A nanobody at this site has to cover exposed proline, phenylalanine and leucine side chains while living with the arginines, serines and glutamate among them. Burying nonpolar surface is favorable, but stripping water from its polar neighbors has a cost. The target is an Smr domain-containing protein from Bacillota. Every structure and every statement about binding here comes from computation, not experiment.

Target sequence: MVAAVNLEAGMPTVEIALRRLELGLSDARMRHAAAVRLIHGYGSSGRGGAIHDGVHSHLARMKSQGKIREFVPGEEFSPFSQQARNALALCPELSRDRDFARENRGVTLVVL

Starting nanobody: EVQLVESGGGLVQAGGSLRLSCVASGIDIRNNYMAWYRQPPGNERDWVATIRGDRTAYADSVKGRFTVSRDNAKNTLYLQMNSLEPEDTATYYCWDFDNGIWGQGTLVTVSS

Numbering is sequential along each chain, not by an antibody scheme. At the start, binder Y33 in CDR1 lies against the target's loop residues P79, F80, F100 and A101. From CDR2, T50, R52, R55 and A57 gather around target F80, and T50 also touches P79 and hydrogen-bonds to its backbone. Framework W47 meets target R85. In CDR3, F97 rests on target P79, R85 and L88, and its backbone hydrogen-bonds to target S95. Each variant is built on and compared with the parent, the best design so far.

The first variant, T56->Y/F97->W, ranks about the same as the parent. Position 56 in CDR2 only grazes target F80 with either side chain. Tryptophan at 97 keeps the contacts with target P79, R85 and L88 but lacks the hydrogen bond to S95. The larger ring appears to fit without finding new partners, and neither swap is kept.

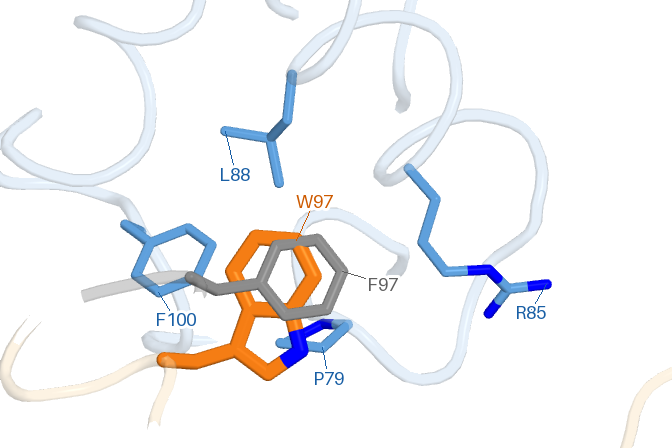
Binder F97->W beside target P79, R85, L88 and F100, with the old side chain gray, the new one orange and target residues blue. Dashes in these pictures mark polar contacts in a single prediction; a bond that most other predictions lack is treated as absent in the text.

With R52->E in CDR2, predicted binding is much weaker. Arginine lies against target F80, whereas the glutamate variant cannot be placed reliably on the target. A flat, positive guanidinium group suits an aromatic ring, and a carboxylate is probably a poor substitute. The parent stays.

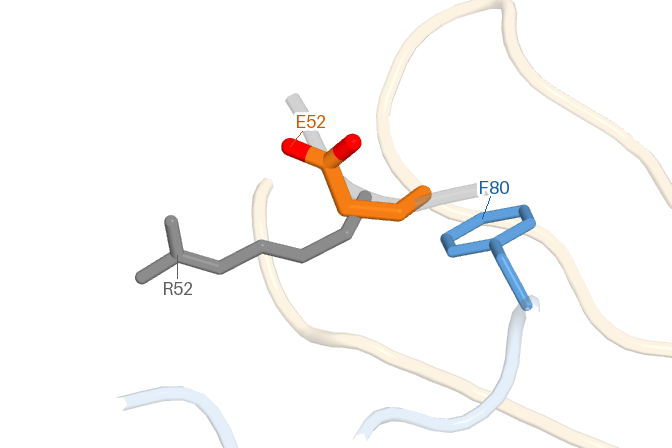
Binder R52->E beside target F80.

T56->F leaves computed binding essentially unchanged. Like threonine and tyrosine, phenylalanine merely brushes target F80. This CDR2 position seems too peripheral for a ring to bury useful surface, and T56 remains.

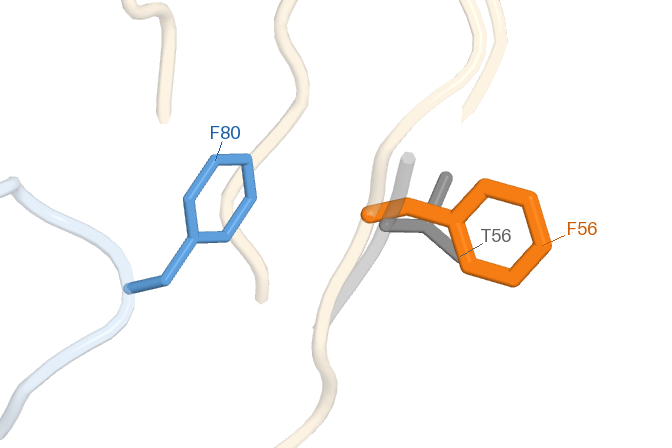
Binder T56->F with target F80.

In CDR3, N99->M ranks level with the parent. Both side chains make only glancing contact with target R96, so trading an amide for a nonpolar thioether apparently changes little. The swap is dropped.

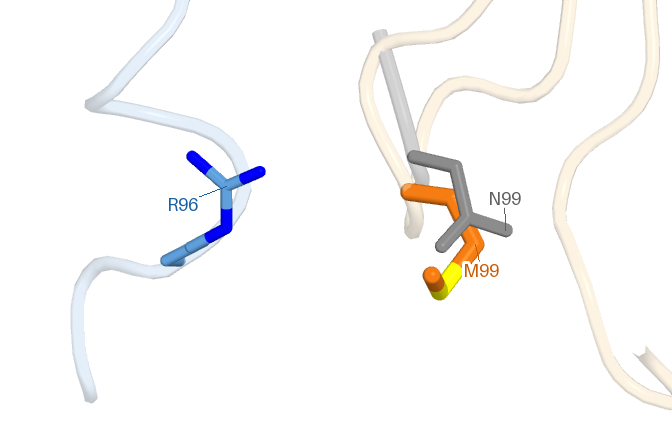
Binder N99->M with target R96.

D54->S in CDR2 makes no real difference to predicted binding. Neither residue holds a steady contact with the target, which may explain why losing the negative charge matters so little. The starting design is still the parent.

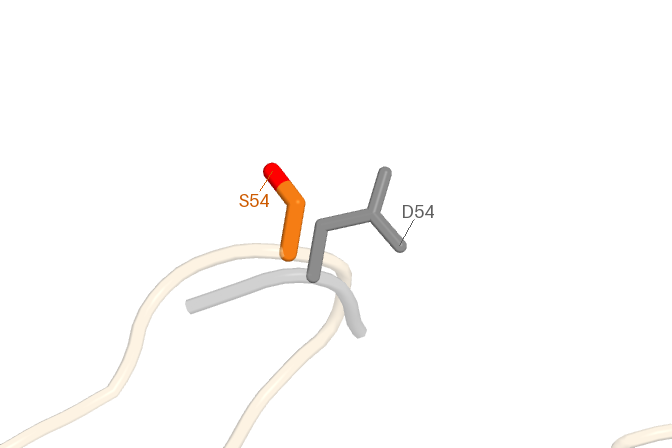
Binder D54->S, with no target residue near enough to draw.

The CDR2 pair R52->H/A57->K is predicted to bind more tightly and becomes the parent. Histidine takes over arginine's contact with target F80, offering another flat group to the ring. Lysine touches F80 as alanine does, but also hydrogen-bonds to its backbone. That bond is a plausible source of the gain, although neither swap is tested alone and the credit cannot be divided.

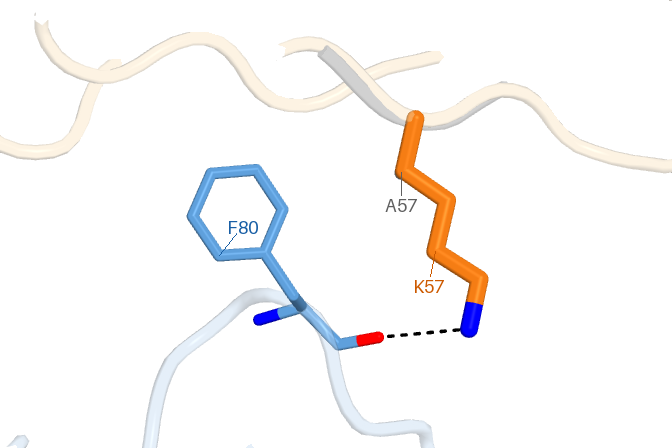
Binder A57->K beside target F80.

On this parent, R55->S ranks about the same. Serine preserves this CDR2 position's contact with target F80, and binder Y33 picks up target S78. The long, charged side chain seems dispensable here, but the swap brings no advantage and R55 stays.

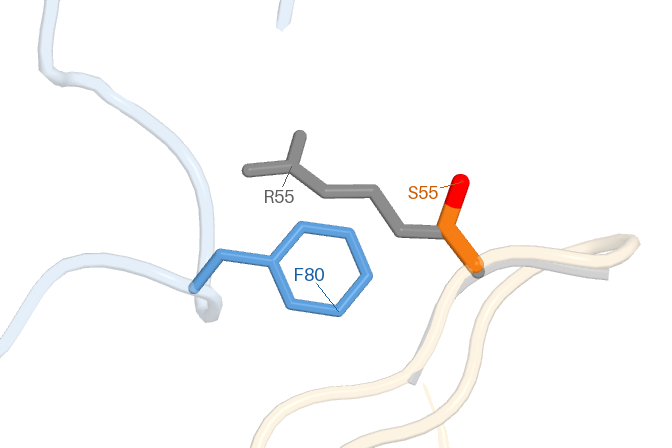
Binder R55->S with target F80.

Computed binding goes up with Y33->F in CDR1. The ring still lies against target P79, F80, F100 and A101, and now meets S78 too. Only a hydroxyl has been removed, which suggests that this largely nonpolar patch accommodates a plain ring better than one with a polar tip. F33 is carried forward.

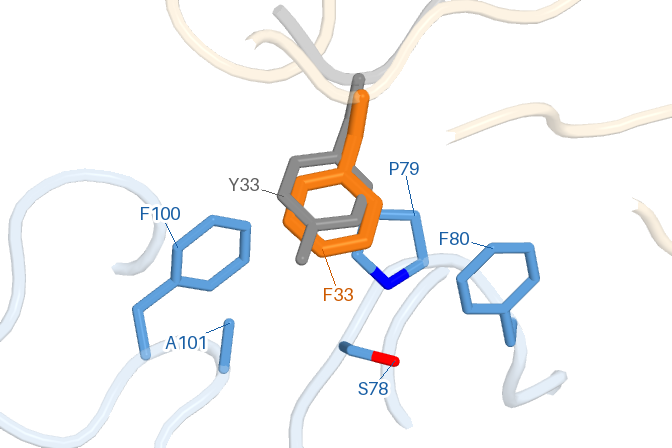
Binder Y33->F among target S78, P79, F80, F100 and A101.

F33->L/F97->Y is predicted to impair binding severely. In the parent, these two phenylalanines cover the target's loop patch and its helical R85 and L88; the variant has no dependable binding orientation. Leucine gives up a flat aromatic face, and tyrosine adds a hydroxyl that may be awkward to bury. Either or both could be responsible, and both are discarded.

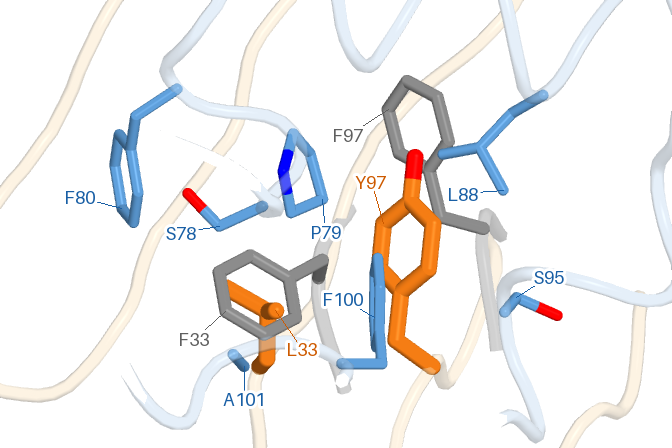
Binder F33->L/F97->Y with target S78, P79, F80, L88, S95, F100 and A101.

G100->I in the binder's CDR3 makes predicted binding stronger. Glycine has no lasting contact, whereas isoleucine reaches the target's helical P92, E93 and R96. Its branched hydrocarbon probably covers the proline ring and the carbon stems of the two charged residues, widening the interface. I100 joins F33, H52 and K57 in the parent.

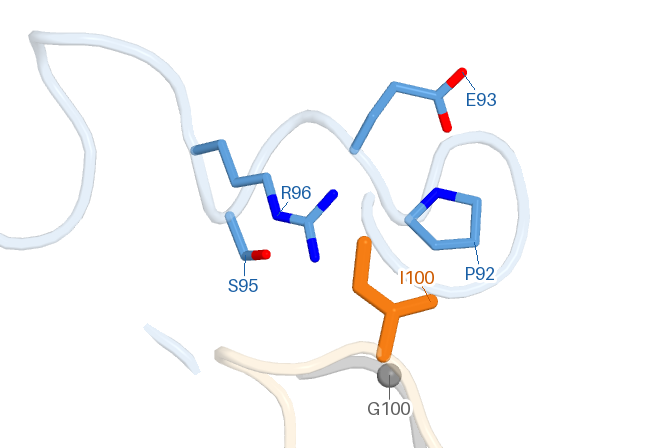
Binder G100->I beside target P92, E93, S95 and R96.

The variant F33->Y/I100->D ranks worse. Tyrosine touches the same target residues as phenylalanine, but aspartate retains only target P92, losing E93 and R96. A new contact between binder W95 and target L88 does not make up the difference. Tyrosine has already ranked below phenylalanine at 33, and a carboxylate near target E93 may add a penalty, though this pair cannot show that. The parent is retained.

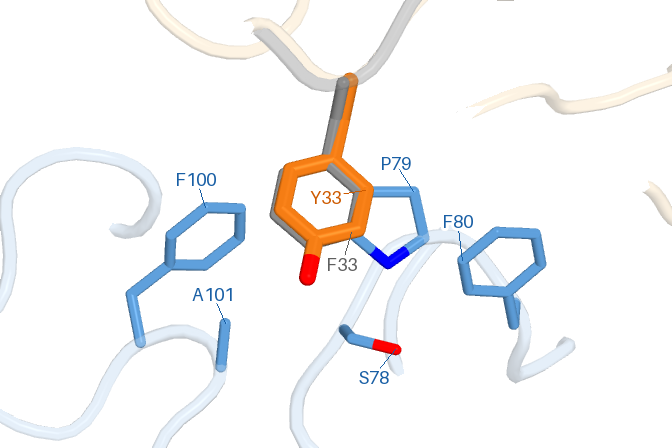
Binder F33->Y among target S78, P79, F80, F100 and A101.

With I51->L/F97->N, computed binding goes down sharply. The nanobody sits differently on the target, and CDR2 position 51 loses its faint contact with target F80. Asparagine at 97 leaves target P79, R85, L88 and S95 for target G54, which it touches and hydrogen-bonds through that residue's backbone. Losing an aromatic anchor is a likely explanation, but an effect of the leucine cannot be excluded. Neither swap is kept.

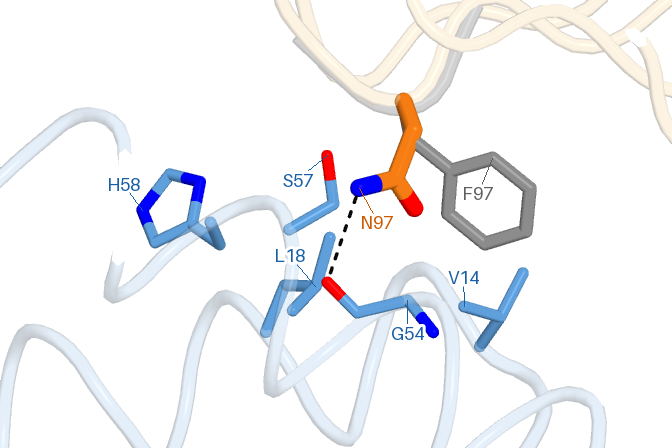
Binder F97->N, with the old binder laid onto the new pose, near target V14, L18, G54, S57 and H58.

F33->I is predicted to bind far more weakly. Isoleucine keeps target P79 and F100 but loses S78, F80 and A101, while binder F97 gains packing against target S95. Being hydrophobic is evidently not enough at 33: a compact, branched side chain seems unable to span the patch as a ring does. F33 stays.

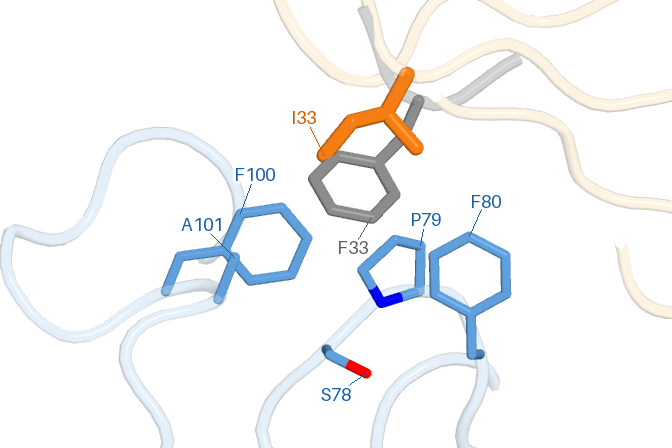
Binder F33->I with target S78, P79, F80, F100 and A101.

F33->Q ranks far worse than the parent and is set aside. No trustworthy placement emerges, so glutamine's contacts are unknown. A flexible, polar amide presumably cannot replace a rigid ring against the target's P79, F80 and F100.

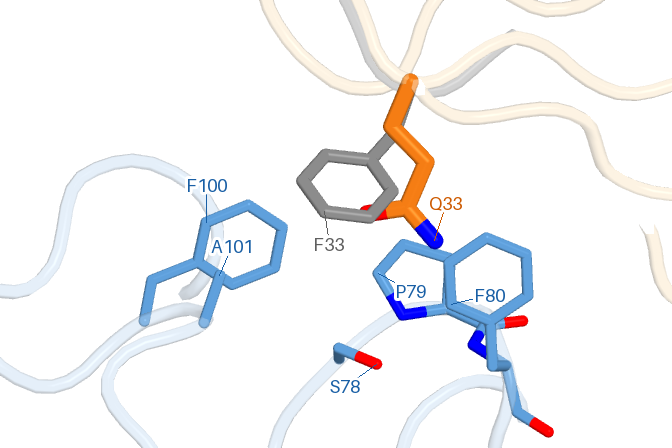
Binder F33->Q, with the variant laid onto the parent's pose, among target S78, P79, F80, F100 and A101.

For I100->F in CDR3, predicted binding is weaker. Phenylalanine keeps target P92 and adds S95, but gives up E93 and R96, and binder F97 loses its backbone hydrogen bond to target S95. The bulkier ring may displace the CDR3 loop. Isoleucine remains in the parent.

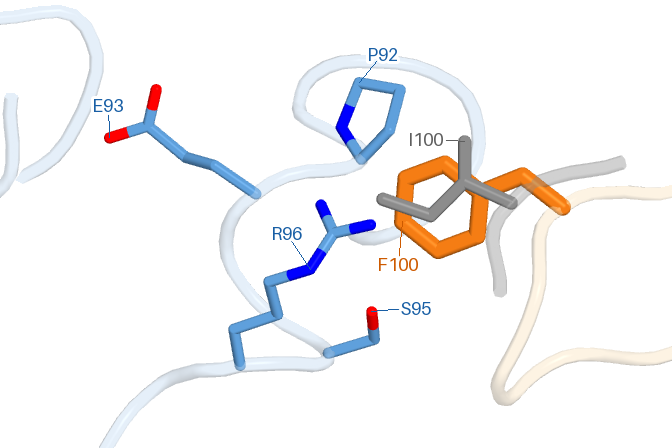
Binder I100->F beside target P92, E93, S95 and R96.

The CDR3 pair F97->W/N99->G is predicted to impair binding and is not kept. The contacts do not explain why: tryptophan retains target P79, R85 and L88 and the hydrogen bond to S95, and glycine skims target R96 as asparagine does. Glycine might loosen the loop, or tryptophan might suit this parent less well than the starting design.

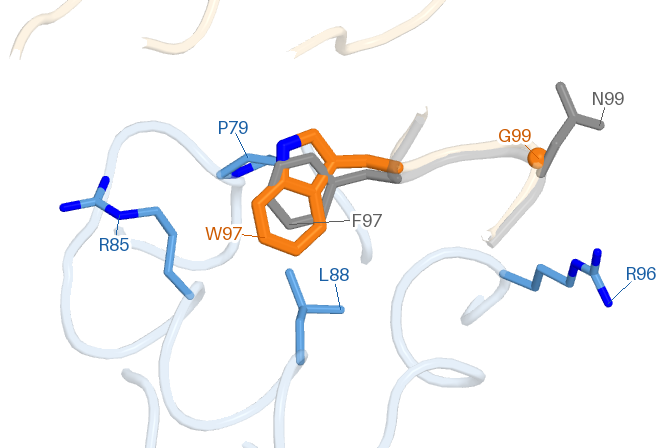
Binder F97->W/N99->G with target P79, R85, L88 and R96.

The best design overall carries Y33->F/R52->H/A57->K/G100->I. It ranks far better than the start, and its interface is predicted with confidence.

Final nanobody: EVQLVESGGGLVQAGGSLRLSCVASGIDIRNNFMAWYRQPPGNERDWVATIHGDRTKYADSVKGRFTVSRDNAKNTLYLQMNSLEPEDTATYYCWDFDNIIWGQGTLVTVSS

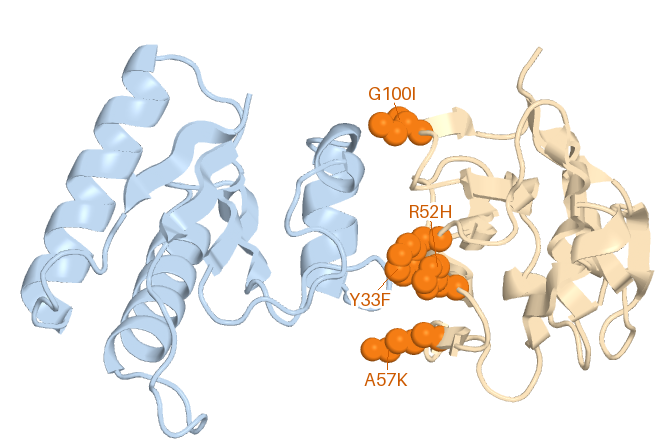
The whole final complex, with the target pale blue, the binder pale orange and side chains that differ from the start as orange spheres.

The predictions favor a binder with aromatic side chains at 33 and 97. At 33, phenylalanine best covers target S78, P79, F80, F100 and A101; tyrosine ranks lower, and isoleucine and glutamine far lower. At 97, phenylalanine bridges target P79, R85 and L88 with its backbone bonded to S95, while binder W47 also meets R85. No variant that replaces F97 ranks better, although each carries a second swap.

Around target F80, the favored CDR2 combines H52 and K57 with the original T50, giving contact with F80 and hydrogen bonds to the target loop's backbone. Glutamate at 52 is best avoided. At binder position 100, the predictions prefer isoleucine against target P92, E93 and R96 to either glycine or phenylalanine, and give no support to aspartate. The swaps tried at binder 54, 55 and 56, like methionine at 99, change predicted binding little.